Substitutions in a minibinder against the DMAP1-binding domain of human DNA (cytosine-5)-methyltransferase 1

Target sequence: PAISLPDDVRRRLKDLERDSLTEKECVKEKLNLLHEFLQTEIKNQLCDLETKLRKEELSEEGYLAKVKSLLNKDLSLENGAHAYNREVNGRLEN

Starting binder: DLEEEMEPYIVEYILVDKNNPDAPEIIISDEMTKLQAILYALLAPLYAAEIVPKIEKDGYSLRLSVAKKGGEPMITDLKDKEKMKKILKKLAN

Computed backbone of the complex, before any changes:
């Protein structure tokens, strides 16, 4: 199942194809852009949880439970119904 | 254990030119925590789904490598969802 890249990332990918880059250089730059986006996205997802942990609004167990909930949301490749049932209580409702 | 989840890991993209197997691999590498590496491996196949077919049309295969810093890497083709799932389960334990 595909997840769409944000419009600004997709625009930057399109701009790379218009540059006078070789195919090798273009592929490398597309991959660098994806890497940059993923690092930013991961840091954003963790930032709120880490802040709550530091402020003691979450215990260590609560922090790890919410991180595992994030992981289970995307591990639903095994069974859609199973992943749906796992999201009984928690952050993964979105 | 939270300290374990903050251990340094190395995540690399490895691009292999299928039409020229003698060509050197292109490697994009970065260091992150174990927790970040797990999330990276989880999200990369999903967000890369739009890009991987374009890379393959140009004659490249794309692999992801995840390793504890100084340790043995776990490497899989980014399209191999079953092997990626096994890597994720191993990392999460």
């Amino acid at each position: 199942p595909a997840i769409s890249l944000p419009d600004d990332v997709r625009r930057r990918l399109k701009d790379l194809e218009r540059d006078s880059l070789t195919e090798k250089e273009c592929v490398k730059e597309k991959l660098n852009l994806l890497h940059e986006f993923l690092q930013t996205e991961i840091k954003n997802q963790l930032c709120d949880l880490e802040t709550k942990l530091r402020k003691e609004e979450l215990s260590e167990e609560g922090y790890l439970a919410k991180v595992k909930s994030l992981l289970n949301k995307d591990l639903s490749l095994e069974n859609g119904a199973h992943a749906y049932n796992r999201e009984v209580n928690g952050r993964l409702e979105n | 254990d939270l300290e374990e989840e903050m251990e340094p890991y190395i995540v690399e993209y490895i691009l292999v030119d299928k039409n020229n197997p003698d060509a050197p691999e292109i490697i994009i590498s970065d260091e992150m925590t174990k927790l970040q590496a797990i999330l990276y491996a989880l999200l990369a196949p999903l967000y890369a789904a739009e890009i991987v077919p374009k890379i393959e049309k140009d004659g490249y295969s794309l692999r992801l490598s995840v390793a504890k810093k100084g340790g043995e890497p776990m490497i899989t083709d980014l399209k191999d969802k079953e092997k990626m799932k096994k890597i994720l389960k191993k990392l999460a334990n």

All structures and outcomes here were computed by structure prediction, and none was measured.

1. The starting binder, the initial template, received Met6→Lys in helix 1 and Gln36→Ser and Leu43→Tyr in helix 2. Met6 had no stable contact, Gln36 rested on target Ile42, and Leu43 grazed the surface nearby. By the model's reckoning, the variant bound about as well as the template, which was kept. Tyr43 met target Gln45 and hydrogen-bonded to target Asp74, perhaps offsetting the shorter reach of Ser36.

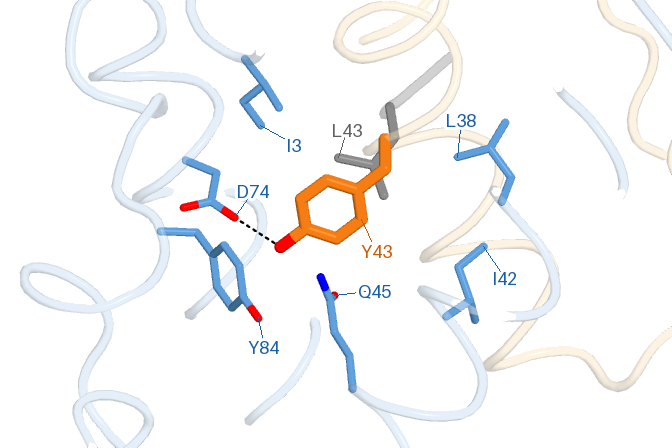
Leu43→Tyr near target Gln45 and Asp74, with the old side chain gray, the new one orange and target residues blue. Each close-up shows one of several predicted models, with close polar atoms joined by dashes; the description keeps to bonds found in a majority of the models.

2. Leu2→Arg replaced a helix 1 residue lying against target Glu60 and Tyr63. This binder was predicted to stick about as well as the template and was set aside. The pose shifted, and Arg2 hydrogen-bonded to the backbone of target Leu58 while still touching Tyr63. Its long carbon chain may have stood in for leucine.

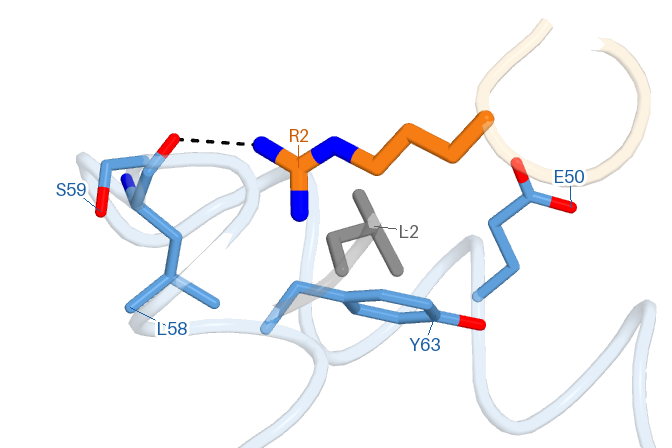
Leu2→Arg near target Leu58 and Tyr63, with the old binder overlaid on the new pose.

3. Ile10→Thr in strand 1 accompanied Ile51→Leu and Lys54→Leu in helix 2. Only Ile51 had firm contacts, with target Leu5, Leu13 and Leu34. Computed affinity roughly matched that of the template, which stayed. Leu51 left those leucines for target Lys30, and the other two new residues made no lasting contact. The contacts did not explain why this cost so little.

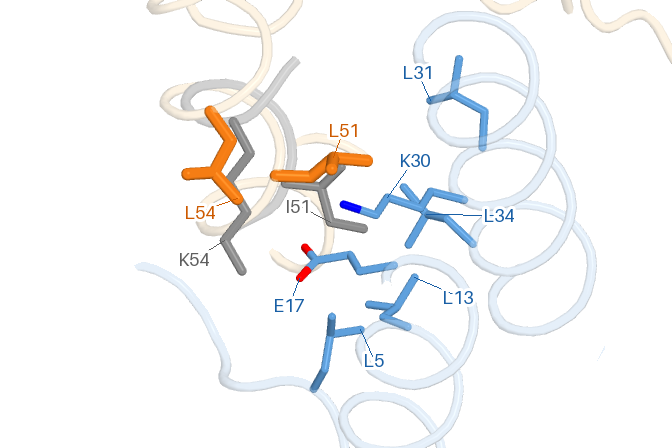
Ile51→Leu and Lys54→Leu near target Leu5, Leu13, Lys30 and Leu34.

4. Asp30→Tyr in strand 2 joined Tyr40→Lys and Ala48→Trp in helix 2. Asp30 had hydrogen-bonded to target His35 and Gln39, Tyr40 had bonded to His35 and covered target Leu38 and Ile42, and Ala48 had brushed target Leu34. Afterward, the modelled binder held on far more loosely than the template and was dropped. It could not be placed reliably on the target. Losing both His35 partners, burying a charge or crowding in a tryptophan could each have contributed.

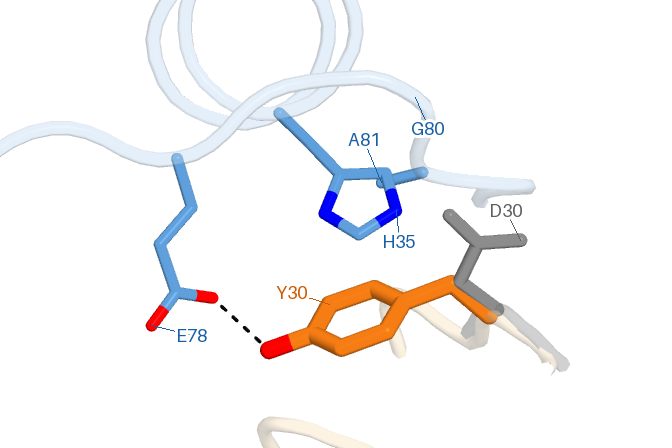
Asp30→Tyr with target His35 and Glu78, and the old binder overlaid on the new pose.

5. Leu42→Met and Leu43→Phe in helix 2 came with Ala92→Lys in helix 3. Leu42 had touched target Leu71, Asp74 and Leu75, while the others had little or no contact. According to the prediction, the binder became slightly better at holding the target, and it became the template. Met42 kept target Leu71, Lys92 grazed it, and Phe43 lay on target Ile42 and Gln45. Fuller packing may have helped, but no substitution could be credited alone.

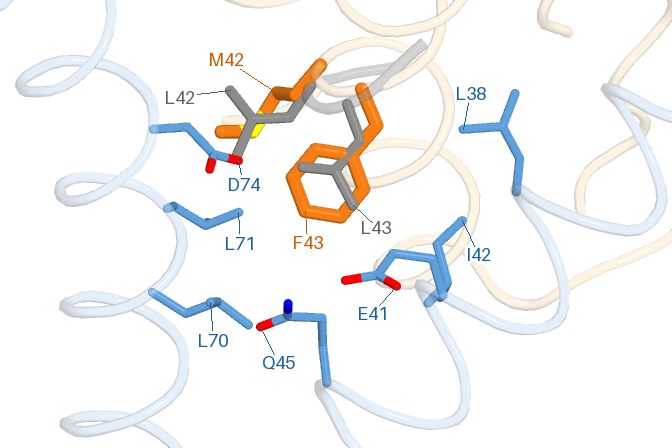
Leu43→Phe and Leu42→Met near target Ile42, Gln45 and Leu71.

6. Asp1→Ser at the N-terminus was combined with Pro45→Leu and Leu46→Lys in helix 2. Asp1 had skimmed target Leu64, Pro45 had no regular partner, and Leu46 had rested on target Ile3. The complex was predicted to form more readily, and all three substitutions were carried forward. Their own contacts hardly changed, but binder Tyr47 gained target Ser4. Removing proline may have steadied the helix, and lysine may have suited a partly exposed site.

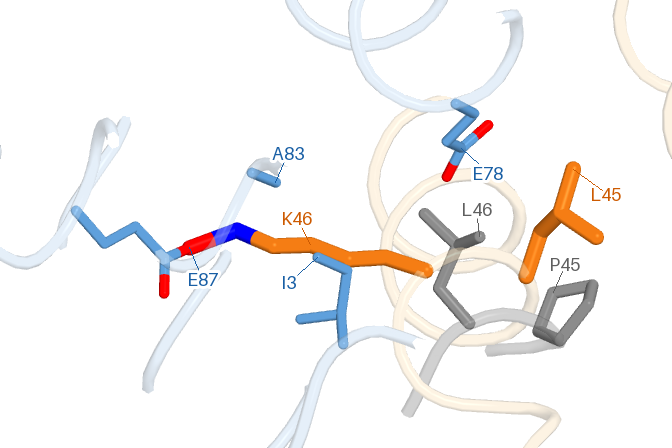
Leu46→Lys and Pro45→Leu with target Ile3 and Glu78.

7. Leu2→Ile, Phe43→His and Lys57→Ser were tried together. Leu2 had touched target Glu60 and Tyr63, Phe43 had covered target Glu41, Ile42 and Gln45, and Lys57 in helix 2 had formed a salt bridge with target Glu17. The model rated the variant about as good a binder as the template, which was retained. His43 and Ser57 made only glancing contacts, while Ile2 added target Leu64, possibly compensating.

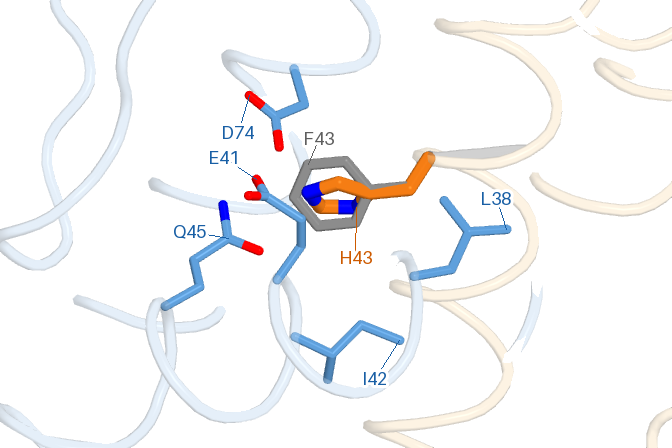
Phe43→His near target Glu41, Ile42 and Gln45.

8. Tyr13→Leu changed a strand 1 residue that lay against target Leu31 and His35. The binder bearing it was predicted to stick better than the template and replaced it. The new leucine only brushed target Leu31, while binder Ile28 gained contact with target His35. The smaller side chain may have let the neighboring strand settle against the target helix.

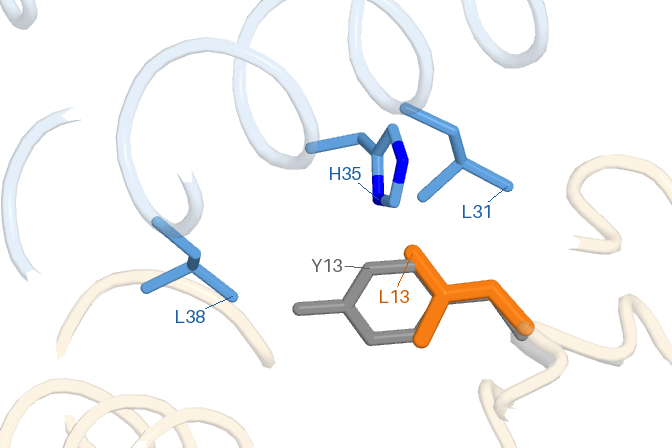
Tyr13→Leu near target Leu31, His35 and Leu38.

9. Asp30→Glu, Met42→Glu and Phe43→Asn came next. Asp30 had hydrogen-bonded to target His35 and Gln39, Met42 had covered target Leu71 and Leu75, and Phe43 had touched target Glu41, Ile42, Gln45 and Leu75. Computed affinity decreased, so the template stayed. Glu30 lost both hydrogen bonds, Glu42 lost target Leu71, and Asn43 bonded to target Gln45. An overlong acid at 30 or a charge beside the leucines could have been responsible.

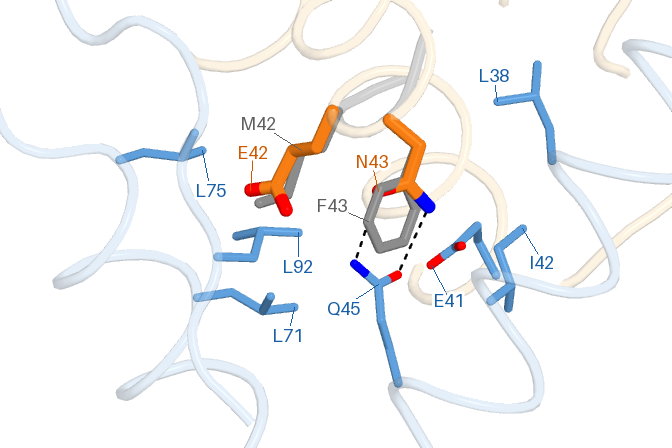
Phe43→Asn and Met42→Glu near target Gln45, Leu71 and Leu75.

10. Gln36→Tyr, Leu39→Trp and Met42→Val altered one face of helix 2. Gln36 had touched target Ile42; Leu39, target Ile42, Leu46, Leu70 and Leu71; and Met42, target Leu71 and Leu75. The modelled binder held on about as tightly as the template and was not adopted. Tyr36 hydrogen-bonded to target Glu50, and Trp39 added target Gln45 and Asp74. Val42 exchanged both leucines for Asp74, perhaps cancelling those gains.

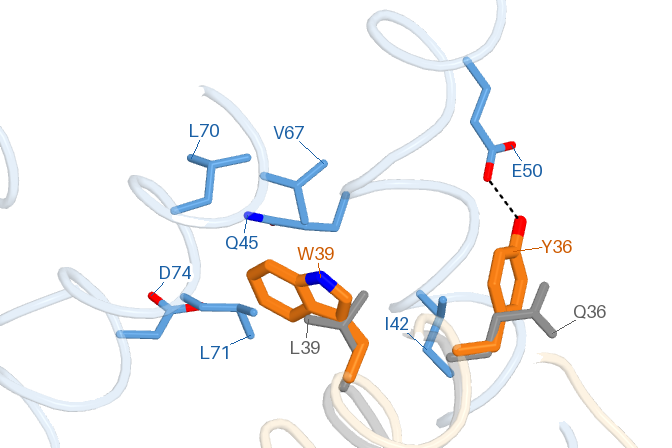
Leu39→Trp and Gln36→Tyr near target Ile42, Gln45, Glu50 and Leu71.

11. Lys46→Leu restored the starting residue at a site touching target Ile3 and Leu75. According to the prediction, this made the binder worse at holding the target, so lysine stayed. Leucine kept both contacts and added target Ser76, although binder Met42 lost target Leu75. Lysine's reach or charge seemed to serve better here than a branched hydrocarbon.

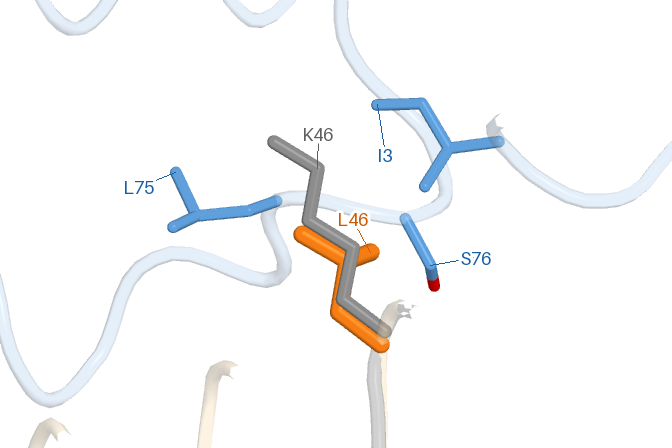
Lys46→Leu near target Ile3, Leu75 and Ser76.

12. Glu5→Leu in helix 1 accompanied Phe43→Asn and Ala44→Ile in helix 2. Glu5 and Ala44 had grazed target Leu64 and Leu38, respectively, and Phe43 had covered the patch around target Ile42. The complex was expected to form about as readily, and the template stood. Binder Leu5 and Ile44 firmed up the light contacts, and Asn43 hydrogen-bonded to target Gln45. Binder Leu39 lost target Leu70 and Leu71, suggesting that packing was merely redistributed.

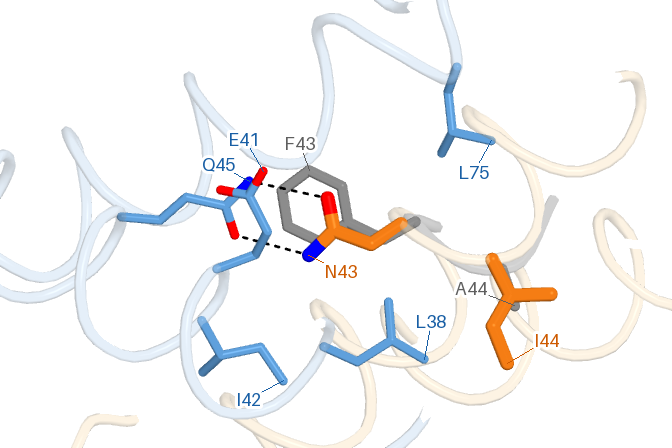
Phe43→Asn and Ala44→Ile near target Leu38, Ile42 and Gln45.

13. Met42→Lys and Phe43→Asn were joined by Met84→Leu in helix 3. Met42 had rested on target Leu71 and Leu75, Phe43 on the target's Ile42 patch, and Met84 had no stable contact. By the model's reckoning, the variant bound more weakly than the template, and it was dropped. Asn43 again bonded to target Gln45. Lys42 formed a salt bridge with target Glu78 but lost Leu71 and approached the target's like-charged Lys73, probably a poor exchange.

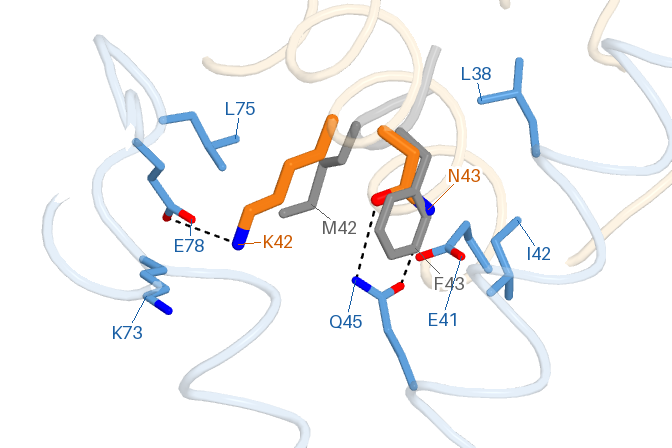
Met42→Lys and Phe43→Asn near target Gln45, Lys73 and Glu78.

14. Ile27→Gln in strand 2 came with Lys46→Met and Asp58→Phe in helix 2. Ile27 had touched target Lys28 and Leu31; Lys46, target Ile3 and Leu75; and Asp58, target Val27 and, through a salt bridge, Lys30. This binder was predicted to stick about as well as the template, which remained. Met46 kept both partners and made a backbone hydrogen bond with Ile3. Phe58 spread over target Glu17, Glu23, Cys26, Val27 and Lys30, perhaps balancing the fainter contact of Gln27 and binder Asp30's loss of target His35.

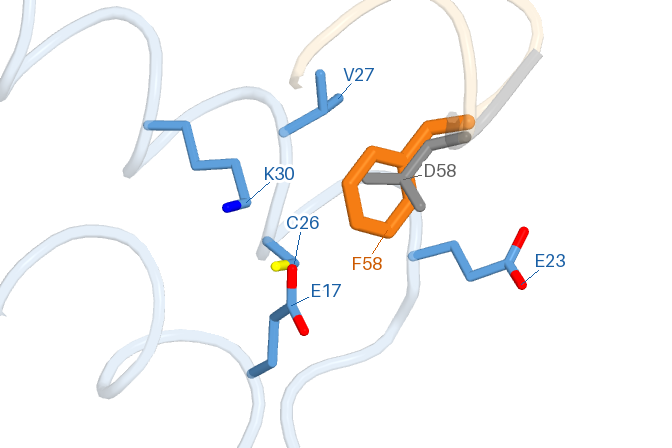
Asp58→Phe near target Glu17, Glu23, Cys26, Val27 and Lys30.

15. Met42→Ser alone changed the side chain covering target Leu71 and Leu75. Predicted affinity fell relative to the template, and methionine was kept. Ser42 reached only Leu75, while binder Leu35 and Leu39 lost target Leu71 and Leu70, respectively. Serine was probably too small and polar to support this hydrophobic cluster.

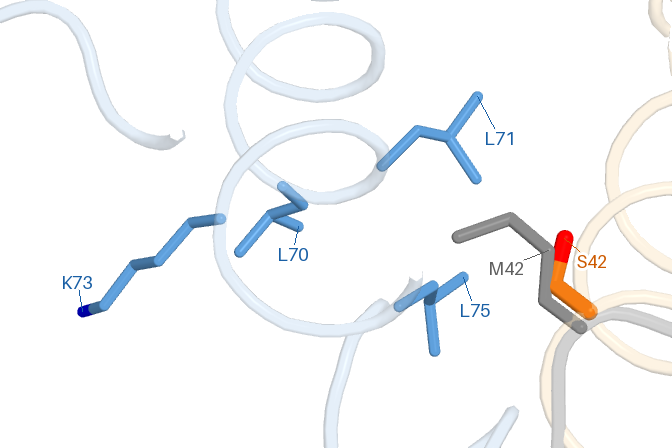
Met42→Ser near target Leu70, Leu71 and Leu75.

16. Ile27→Asp, Met42→Ser and Phe43→Asn replaced residues lying around target Leu31, Leu71 and Ile42, respectively. Afterward, the modelled binder held on more loosely than the template and was set aside. Asp27 and Ser42 scarcely reached the target, Asn43 bonded to target Gln45, and binder Asp30 lost target His35. Reduced nonpolar packing was a likely cause, consistent with Ser42 alone.

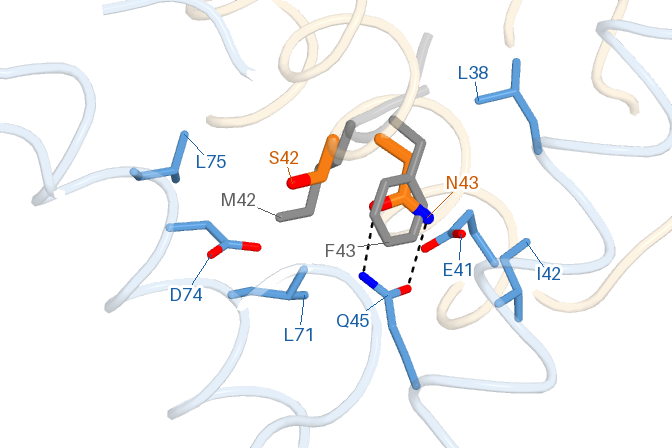
Phe43→Asn and Met42→Ser near target Ile42, Gln45 and Leu71.

17. Phe43→Leu restored the starting residue where the ring had touched target Glu41, Ile42, Gln45 and Leu75. The prediction left the binder about equally able to hold the target, and the template was unchanged. Leu43 kept all those contacts except Gln45, suggesting that an aromatic ring was unnecessary.

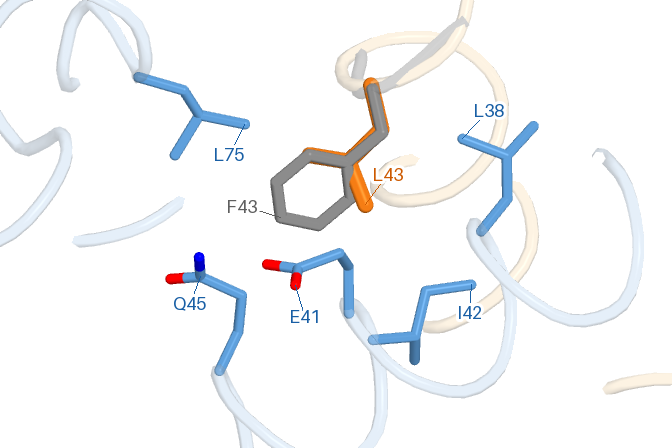
Phe43→Leu near target Glu41, Ile42, Gln45 and Leu75.

18. Phe43→Asn alone put a small amide against the same four target residues. The complex was predicted to form about as readily, and phenylalanine stayed. Asn43 traded the packing for a hydrogen bond to target Gln45. This tolerance suggested that the losses in trials 9, 13 and 16 arose from the accompanying substitutions, which always included a polar or charged residue at binder position 42.

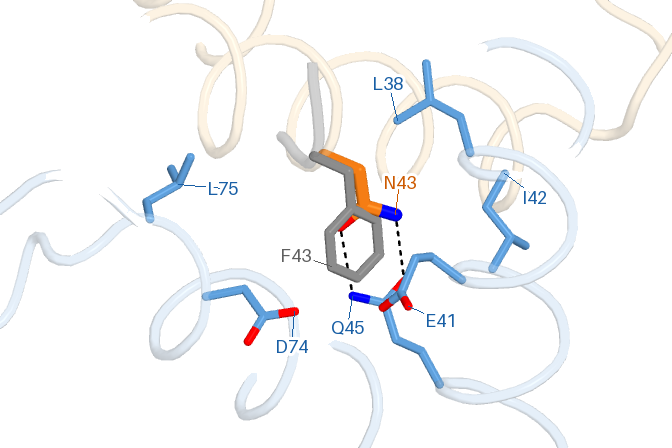
Phe43→Asn near target Glu41, Ile42, Gln45 and Leu75.

The best design was the template from trial 8, carrying Asp1→Ser, Tyr13→Leu, Leu42→Met, Leu43→Phe, Pro45→Leu, Leu46→Lys and Ala92→Lys. It was predicted to bind far better than the starting binder, with moderate confidence in the modelled interface.

Final binder: SLEEEMEPYIVELILVDKNNPDAPEIIISDEMTKLQAILYAMFALKYAAEIVPKIEKDGYSLRLSVAKKGGEPMITDLKDKEKMKKILKKLKN

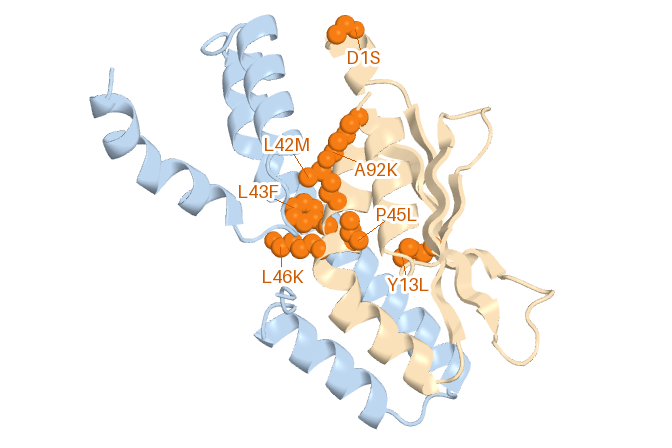
The final complex, with the target pale blue, the binder pale orange and side chains that differ from the start as orange spheres.

Overall, the predictions favored a largely nonpolar face on binder helix 2. Leu35, Ile38, Leu39 and Met42 gathered around target Leu71, Tyr47 covered target Ile3, Leu5 and Phe37, and Ile51 and Ile55 continued toward target Leu34, Leu31 and Val27. Binder Asp30 and Tyr40 hydrogen-bonded to target His35, while binder Glu25, Glu50, Lys57 and Asp58 supplied salt bridges. Most of these roles were read from the modelled contacts and were not tested singly.

Single substitutions in the binder favored leucine over tyrosine at 13, methionine over serine at 42, and lysine over leucine at 46. Position 43 accepted aromatic, aliphatic or amide side chains, and position 2 tolerated arginine. Variants with larger aromatics at 36, 39 or 58 gained contacts without a net predicted benefit. The predictions argued against polar or charged residues at 42, and most strongly against replacing Asp30 and Tyr40 together while adding bulk at 48.